The target is an Hsp20/alpha crystallin family protein from Thermoprotei, possibly a single domain of it.

Target sequence: MSSFDEMFERVRREIRRLMREIEEEFEEDRPMWTTDGILEPLISMERFPDKYVLLIDLPYADLRALSIDLRGRRVIIECRLREEIRFSRWTVTREAVFNRYYTEVELPEDVDLAGAYIEKDDLKKIVKIVVPRRRI

Starting nanobody (both chains are numbered sequentially): QVQLQESGGGLVQAGGSLRLSCAASGSVTSNYSLTWYRQAPGKQREWVATMSPKGSTKYASSVEGRFTLSRDNAKNTVYLQMNSLKPEDTAVYYCNLGQRNIKYWGQGTQVTVSS

In silico complex, binder last:
């Protein structure tokens, strides 16, 4: 098996792990993906005295196609995968095919969107959104 | 929005016990998971234990048998009972709450175990 094959298998395992982790850590009856080929990316939100930091984990994404829309207190994130990912569940006859990430995240009430900024790590496929908090 | 507050850390002698608390407030649903991580100086953050939304638990091999998770749903609080503490358990302990696709981090609580 080539090193490229090994890398692609690692990415597939990471997405499967993300799907299982979401199902185990969130609502068990609600899948974090759709039959339309949409994945919800894992998001880590950390609060600091002066800011919020969102880290968005987008394995296998094509970050050249990243779309982030900041409207009021909503962040809308969409990004296609570099290639479709297919996998079959042992107990399900349908093939699952995924082609993009999509999610919406509501920010806290005390955000200052004017100072918000985005950093991308194309190597790790991680997107960081920093949103200042309003002083008062 | 979800905010987390860890508490219960401190200084304890080897062989002693502490109970950590992670209290969740804000837009917490009934179906959340809660994970404890710890980070010793100069090391990567390490997974300690997870409680699933349905209440099942998993533990890192280094703490299994010594640490126990429990939950108070009325208070949206998860506890980590740490018994038979060792100096190697010294770290900042972070709780992490997951609901839907979002993980929220607390600020951490220091646990120091002296020999």
């Amino acid at each position: 098996m080539s090193s490229f094959d090994e890398m692609f298998e690692r990415v597939r395992r990471e997405i499967r792990r993300l799907m299982r982790e979401i199902e185990e850590e969130f609502e068990e009856d609600r899948p974090m993906w759709t039959t339309d080929g949409i994945l919800e990316p894992l998001i880590s939100m950390e609060r600091f005295p002066d800011k919020y930091v969102l880290l968005i984990d987008l394995p296998y994404a094509d970050l050249r196609a990243l779309s982030i829309d900041l409207r009021g207190r909503r962040v809308i994130i969409e990004c296609r995968l570099r290639e479709e990912i297919r996998f079959s569940r042992w107990t399900v006859t349908r093939e699952a095919v995924f082609n993009r990430y999509y999610t919406e995240v509501e920010l806290p009430e005390d955000v200052d969107l004017a100072g918000a900024y985005i950093e991308k790590d194309d190597l790790k496929k991680i997107v960081k959104i920093v949103v200042p908090r309003r002083r008062i | 929005q979800v905010q987390l507050q860890e508490s219960g850390g401190g200084l304890v002698q080897a062989g002693g016990s502490l109970r950590l608390s992670c209290a969740a407030s804000g837009s917490v649903t009934s179906n959340y998971s809660l994970t404890w991580y710890r980070q010793a100086p100069g090391k990567q953050r390490e997974w300690v234990a997870t409680m699933s939304p349905k209440g099942s638990t998993k533990y890192a091999s280094s703490v299994e048998g010594r640490f126990t998770l429990s939950r108070d749903n009325a208070k949206n609080t998860v506890y980590l009972q740490m018994n038979s503490l060792k100096p190697e358990d010294t770290a900042v302990y972070y709780c992490n709450l997951g609901q839907r696709n979002i993980k929220y981090w607390g600020q951490g609580t220091q646990v120091t175990v002296s020999s």

All structures and outcomes here reflect a prediction model's view of the interface, not laboratory measurements.

## Variant 1: K54N, R100N

In the binder, CDR2's K54 had no steady contact, while CDR3's R100 formed a salt bridge with target E40 and lay against M32, near the like-charged R30. The variant scored far below the start and could not be placed confidently. Neutral asparagine cannot form that bridge, a possible cause.

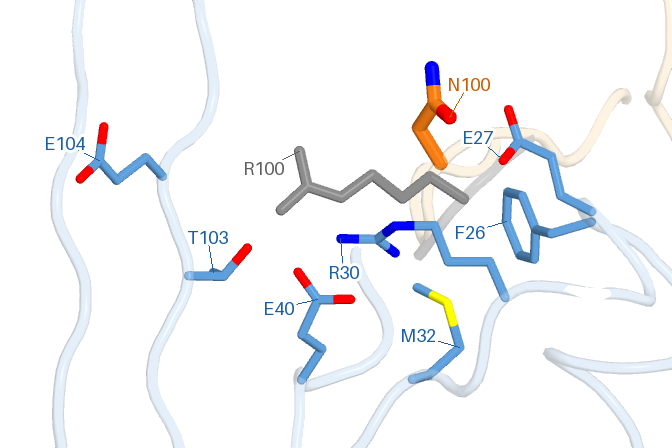
R100N laid onto the earlier pose near target R30, M32 and E40, with the old side chain gray, the new orange and target residues blue. Only one of the repeated predictions is pictured each time, with dashes for its possible hydrogen bonds; a bond that most other predictions lack is treated as absent in the text.

## Variant 2: T35L, K58R, K103F

CDR1's T35 lacked a steady partner, CDR2's K58 paired with target E24, and CDR3's K103 rested on target L42 while bonding backbone to backbone with I43 and M45. The calculation disfavored this combination. No reliable pose emerged to explain why.

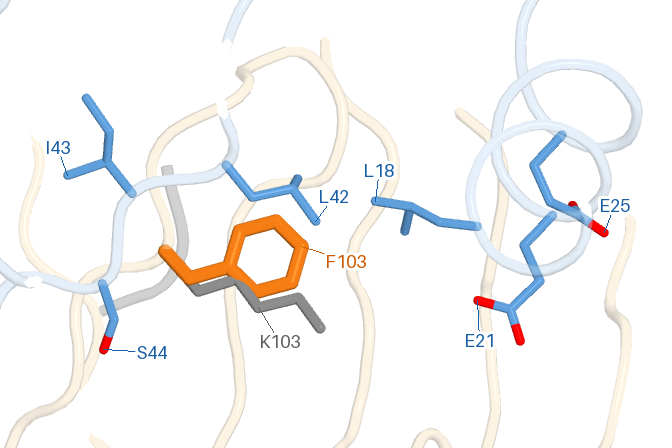
K103F near target L18, E25 and L42.

## Variant 3: S56T, K58R

Both edits fell in CDR2, where S56 had no regular contact and K58 bridged to target E24. This variant came out ahead and became the running best. R58 kept the bridge, T56 remained unengaged, and binder Q3 stopped leaning on target R47. Arginine's broad charged tip may suit glutamate, but the contacts show no clear gain.

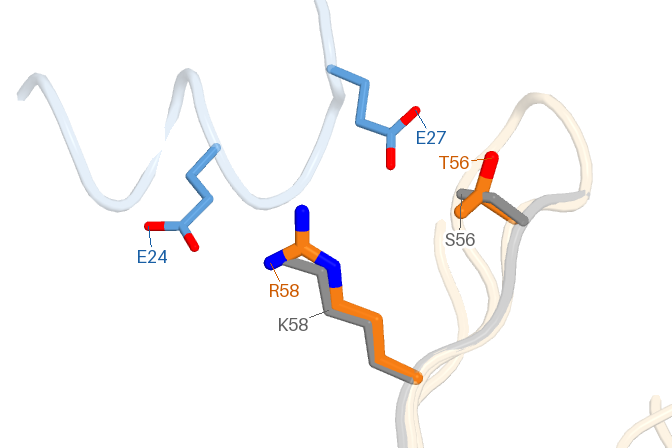
K58R and S56T near target E24 and E27, with the old binder laid onto the new pose.

## Variant 4: S27A, R100Q

CDR1's S27 had no lasting contact; R100 paired with target E40. The variant underperformed badly in silico, with no dependable pose. Glutamine is long and polar but uncharged, again suggesting that the salt bridge mattered.

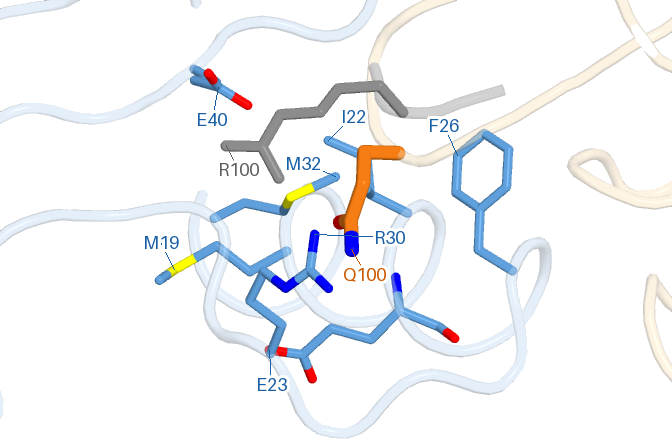
R100Q laid onto the earlier pose near target R30, M32 and E40.

## Variant 5: G98F, R100I, Y104V

Within CDR3, G98 grazed target F26, R100 bridged to E40, and Y104 lay against M45. The prediction put this variant far behind and left its placement uncertain. Lost charge, added bulk at 98 or the missing ring at 104 could each have contributed.

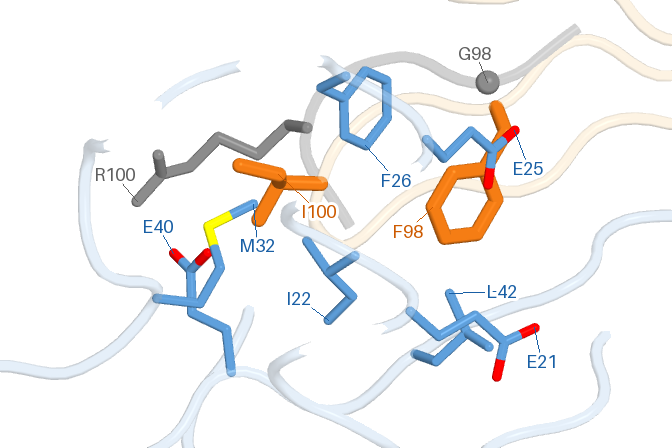
R100I and G98F laid onto the earlier pose near target I22, F26 and E40.

## Variant 6: N31S, K103F

CDR1's N31 brushed target F26 and E28. K103 now bridged to target E25, alongside its backbone bonds. The variant outperformed the running best in silico and replaced it.

In a shifted pose, S31 had no steady partner, while F103 kept the backbone bonds and nestled against target L18 and L42. A ring between helix and strand leucines plausibly buries nonpolar surface, although K103F was not tested alone and had also appeared in the disfavored variant 2.

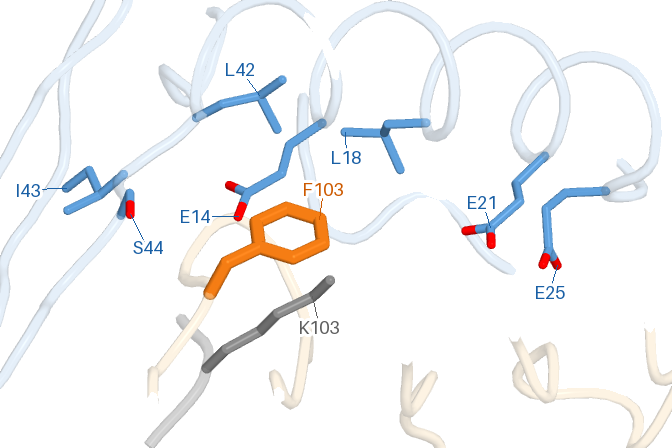
K103F near target L18, E25 and L42.

## Variant 7: S31L, F103L, Y104F

S31 was unengaged, F103 touched target L18 and L42, and Y104 touched M45. The variant scored far below the running best, without a trustworthy pose. Leucine may fill the ring's space poorly, but the edits cannot be separated.

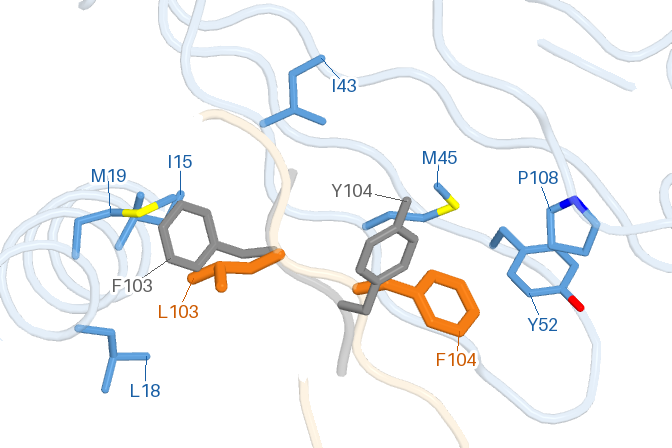
F103L and Y104F near target L18, I43 and M45.

## Variant 8: S30D, R100K

CDR1's S30 had no stable contact. R100 held target E40 and hydrogen-bonded to the P31 backbone. This pair was disfavored by the calculation. The pose moved, D30 found no partner, and K100 merely skimmed target R30. Positive charge alone apparently did not guarantee the bridge.

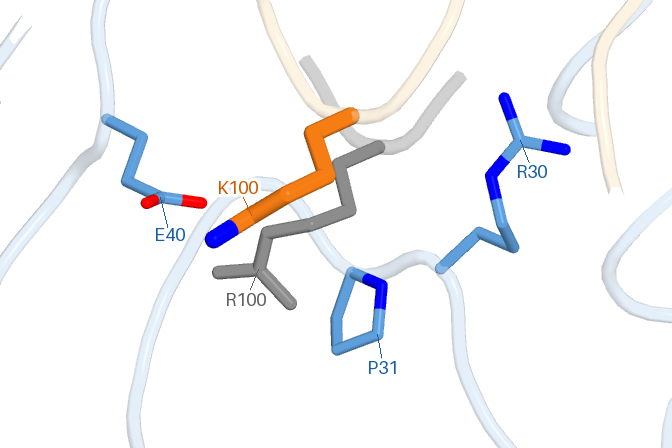
R100K near target R30, P31 and E40.

## Variant 9: T35L, R100K

T35 had no regular partner, whereas R100 linked target E40 and P31. The variant came out far behind, and its binding mode was unresolved. Lysine offers fewer hydrogen-bond donors than arginine and may struggle to serve both partners.

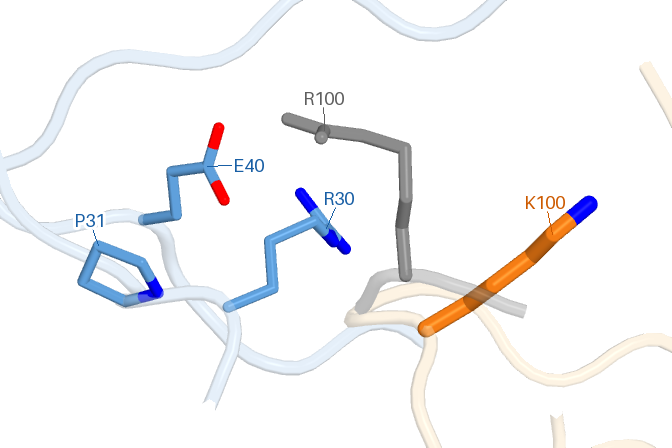
R100K near target R30, P31 and E40.

## Variant 10: S31T, R100K, I102L

S31 lacked steady contact, R100 held target E40 and P31, and CDR3's I102 sat against target I43 and V105. The calculation strongly disfavored the variant and settled on no clear pose. Besides the lysine, losing isoleucine's strand-friendly branching may have hurt.

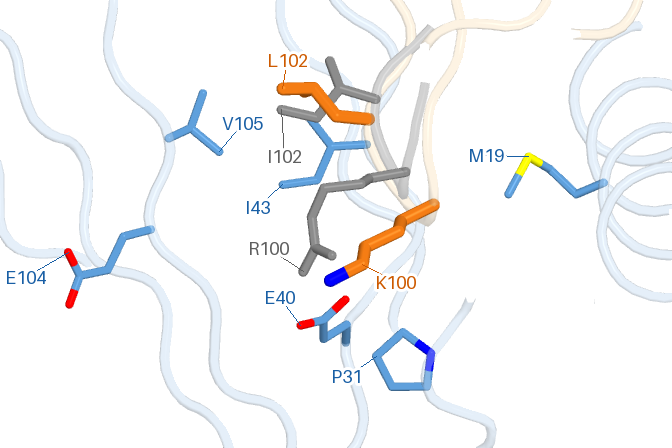
R100K and I102L near target E40, I43 and V105.

## Variant 11: G98L, R100K

G98 now had no steady contact, and R100 engaged target E40 and P31. The prediction was about level with the running best, which was retained.

The pose shifted, L98 reached target M19, and K100 bridged to E40. Binder Q44, F103 and W105 gained contacts with target helix residues R10, I15 and V11, respectively. These gains may have offset the lost P31 bond.

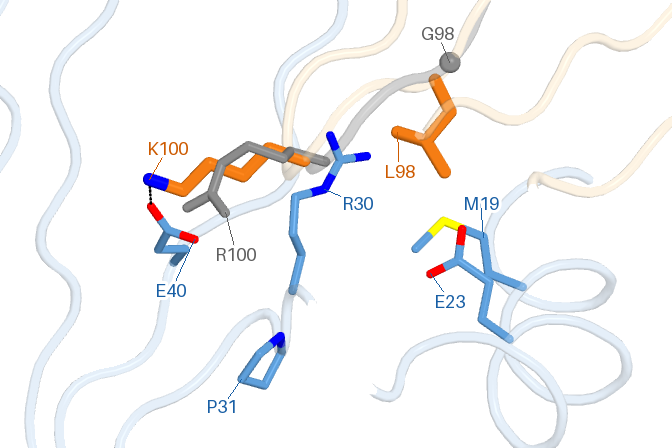
R100K and G98L near target M19, P31 and E40.

## Variant 12: N101Y, F103L

CDR3's N101 touched target M32 and E40 and hydrogen-bonded to T103 and the backbones of P41 and I43. F103 lay on target L18 and L42. The variant scored far below the running best and had no convincing placement. Tyrosine is probably too large to reproduce asparagine's compact network, though F103L may share responsibility.

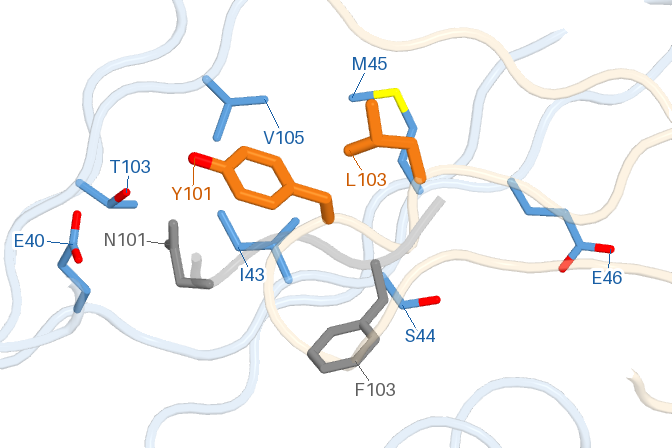
F103L and N101Y laid onto the earlier pose near target E40, I43 and T103.

## Variant 13: I102L, F103L, Y104S

I102 contacted target I43 and V105, F103 contacted L18 and L42, and Y104 contacted M45. In silico, the variant underperformed by a wide margin.

In the altered pose, L102 lost V105, L103 traded L42 for M19, and S104 hardly reached M45. Binder W105 replaced L4 in bonding to target R47, and N101 left E40. The backbone bonds at 103 survived, suggesting that strand pairing also needs well-fitting side chains.

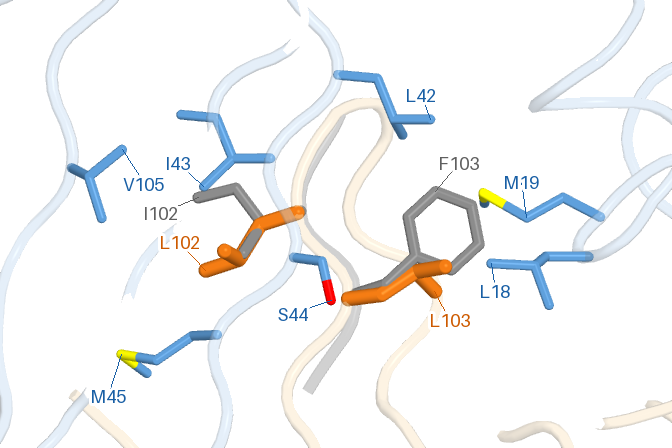
F103L and I102L near target L18, I43 and V105.

## Variant 14: N96K, R100G

N96, at the base of CDR3, had no steady partner; R100 held target E40 and P31. The variant fell behind in the prediction. With the pose displaced, K96 bridged to target E25 and G100 only grazed R30. The new salt bridge apparently did not make up for the old one.

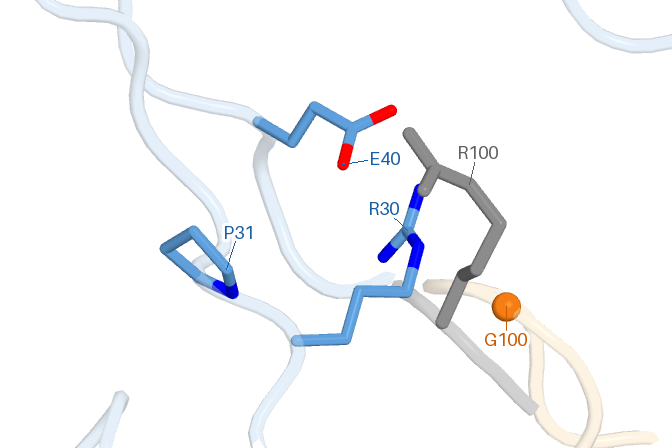
R100G near target R30, P31 and E40.

## Variant 15: R100Y, F103Y

R100 bridged to target E40 and bonded to P31, while F103 rested on L18 and L42. The variant scored below the running best.

Y100 touched and hydrogen-bonded to target R30 and E40, and binder Q44 and W105 gained helix contacts. Y103 kept its backbone bonds but lost both leucines. Neutral bonds may replace a salt bridge poorly, and a hydroxyl may be unwelcome among nonpolar residues.

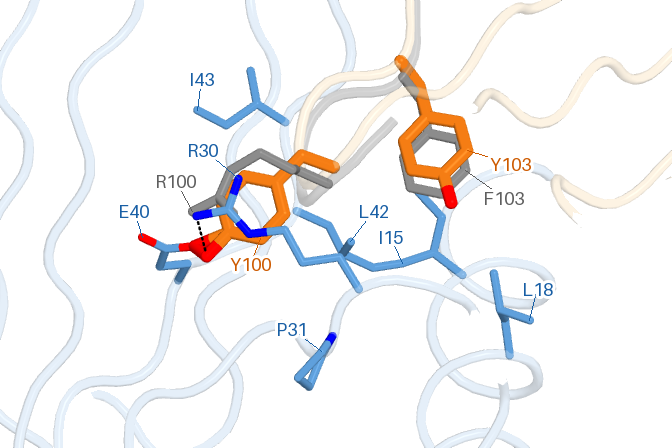
F103Y and R100Y near target L18, E40 and L42.

## Variant 16: S30D, T35L, G98L

None of the three original residues had a steady target contact. The calculation favored the variant, making it the running best.

The pose shifted, bringing L35 and binder T50 against target L18, while L98 lightly touched L18, M19, I22 and L42. D30 stayed unengaged. Binder Q44 hydrogen-bonded to target R10, though the L4 bond to R47 and I102's contact with I43 disappeared. The leucines probably helped cover the helix's nonpolar face. Each edit had appeared earlier without a gain, so context seemed important.

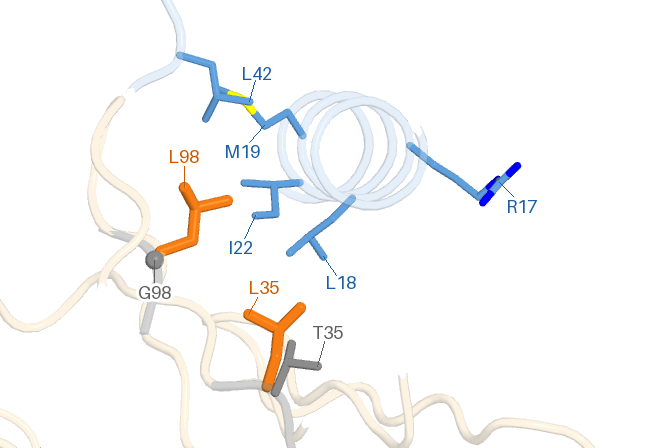
G98L and T35L near target L18, M19 and I22.

## Variant 17: S33T, L98V, F103Y

CDR1's S33 skimmed target L18 and I22, L98 lightly touched the same patch, and F103 now lay on I15. The variant came out far behind.

T33 met target I22, V98 met M19, and Y103 touched I15 and S44. Binder L4 regained its R47 bond, but T50 lost L18 and R58 lost its packing against E21. Those losses or the added hydroxyl may have outweighed the gains.

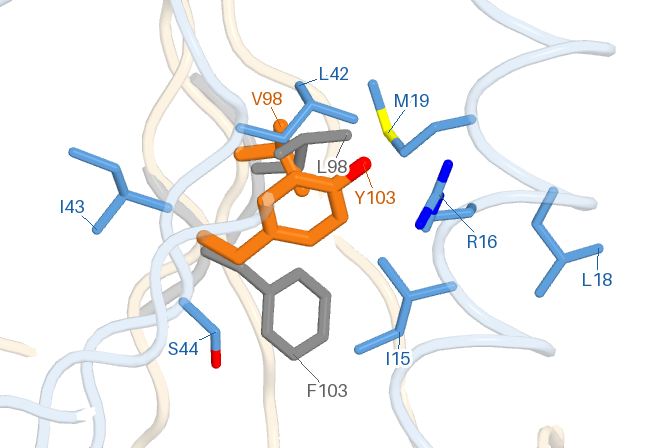
F103Y and L98V near target I15, M19 and S44.

## What the target wants

Variant 16 was the overall best, carrying S30D, N31S, T35L, S56T, K58R, G98L and K103F. It scored far above the start, with a confidently predicted interface.

Final sequence: QVQLQESGGGLVQAGGSLRLSCAASGSVTDSYSLLWYRQAPGKQREWVATMSPKGTTRYASSVEGRFTLSRDNAKNTVYLQMNSLKPEDTAVYYCNLLQRNIFYWGQGTQVTVSS

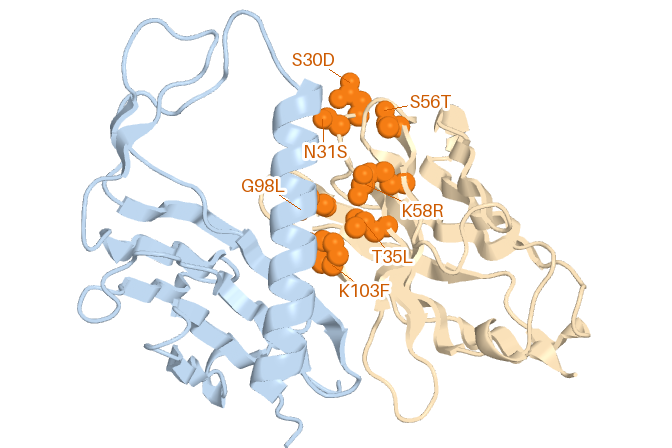
The final complex, with target pale blue, binder pale orange and side chains that differ from the start as orange spheres.

The predictions favor a binder whose residues 101 to 105 pair with the target strand at I43 and M45. Compact, polar N101 supplies hydrogen bonds, while I102, Y104 and W105 cover target V105, M45 and V11. The helix around I15 and L18 appears to suit nonpolar partners: phenylalanine at binder 103 and leucines at 35 and 98. At the edges, the models favor arginine at 100 for target E40 and at 58, finally paired with E21.

They argue against replacing R100: no substitute came out ahead, and lysine at best drew level. Leucine or tyrosine at 103, leucine at 102, tyrosine at 101 and smaller residues at 104 also appeared only in disfavored variants, although always alongside other edits.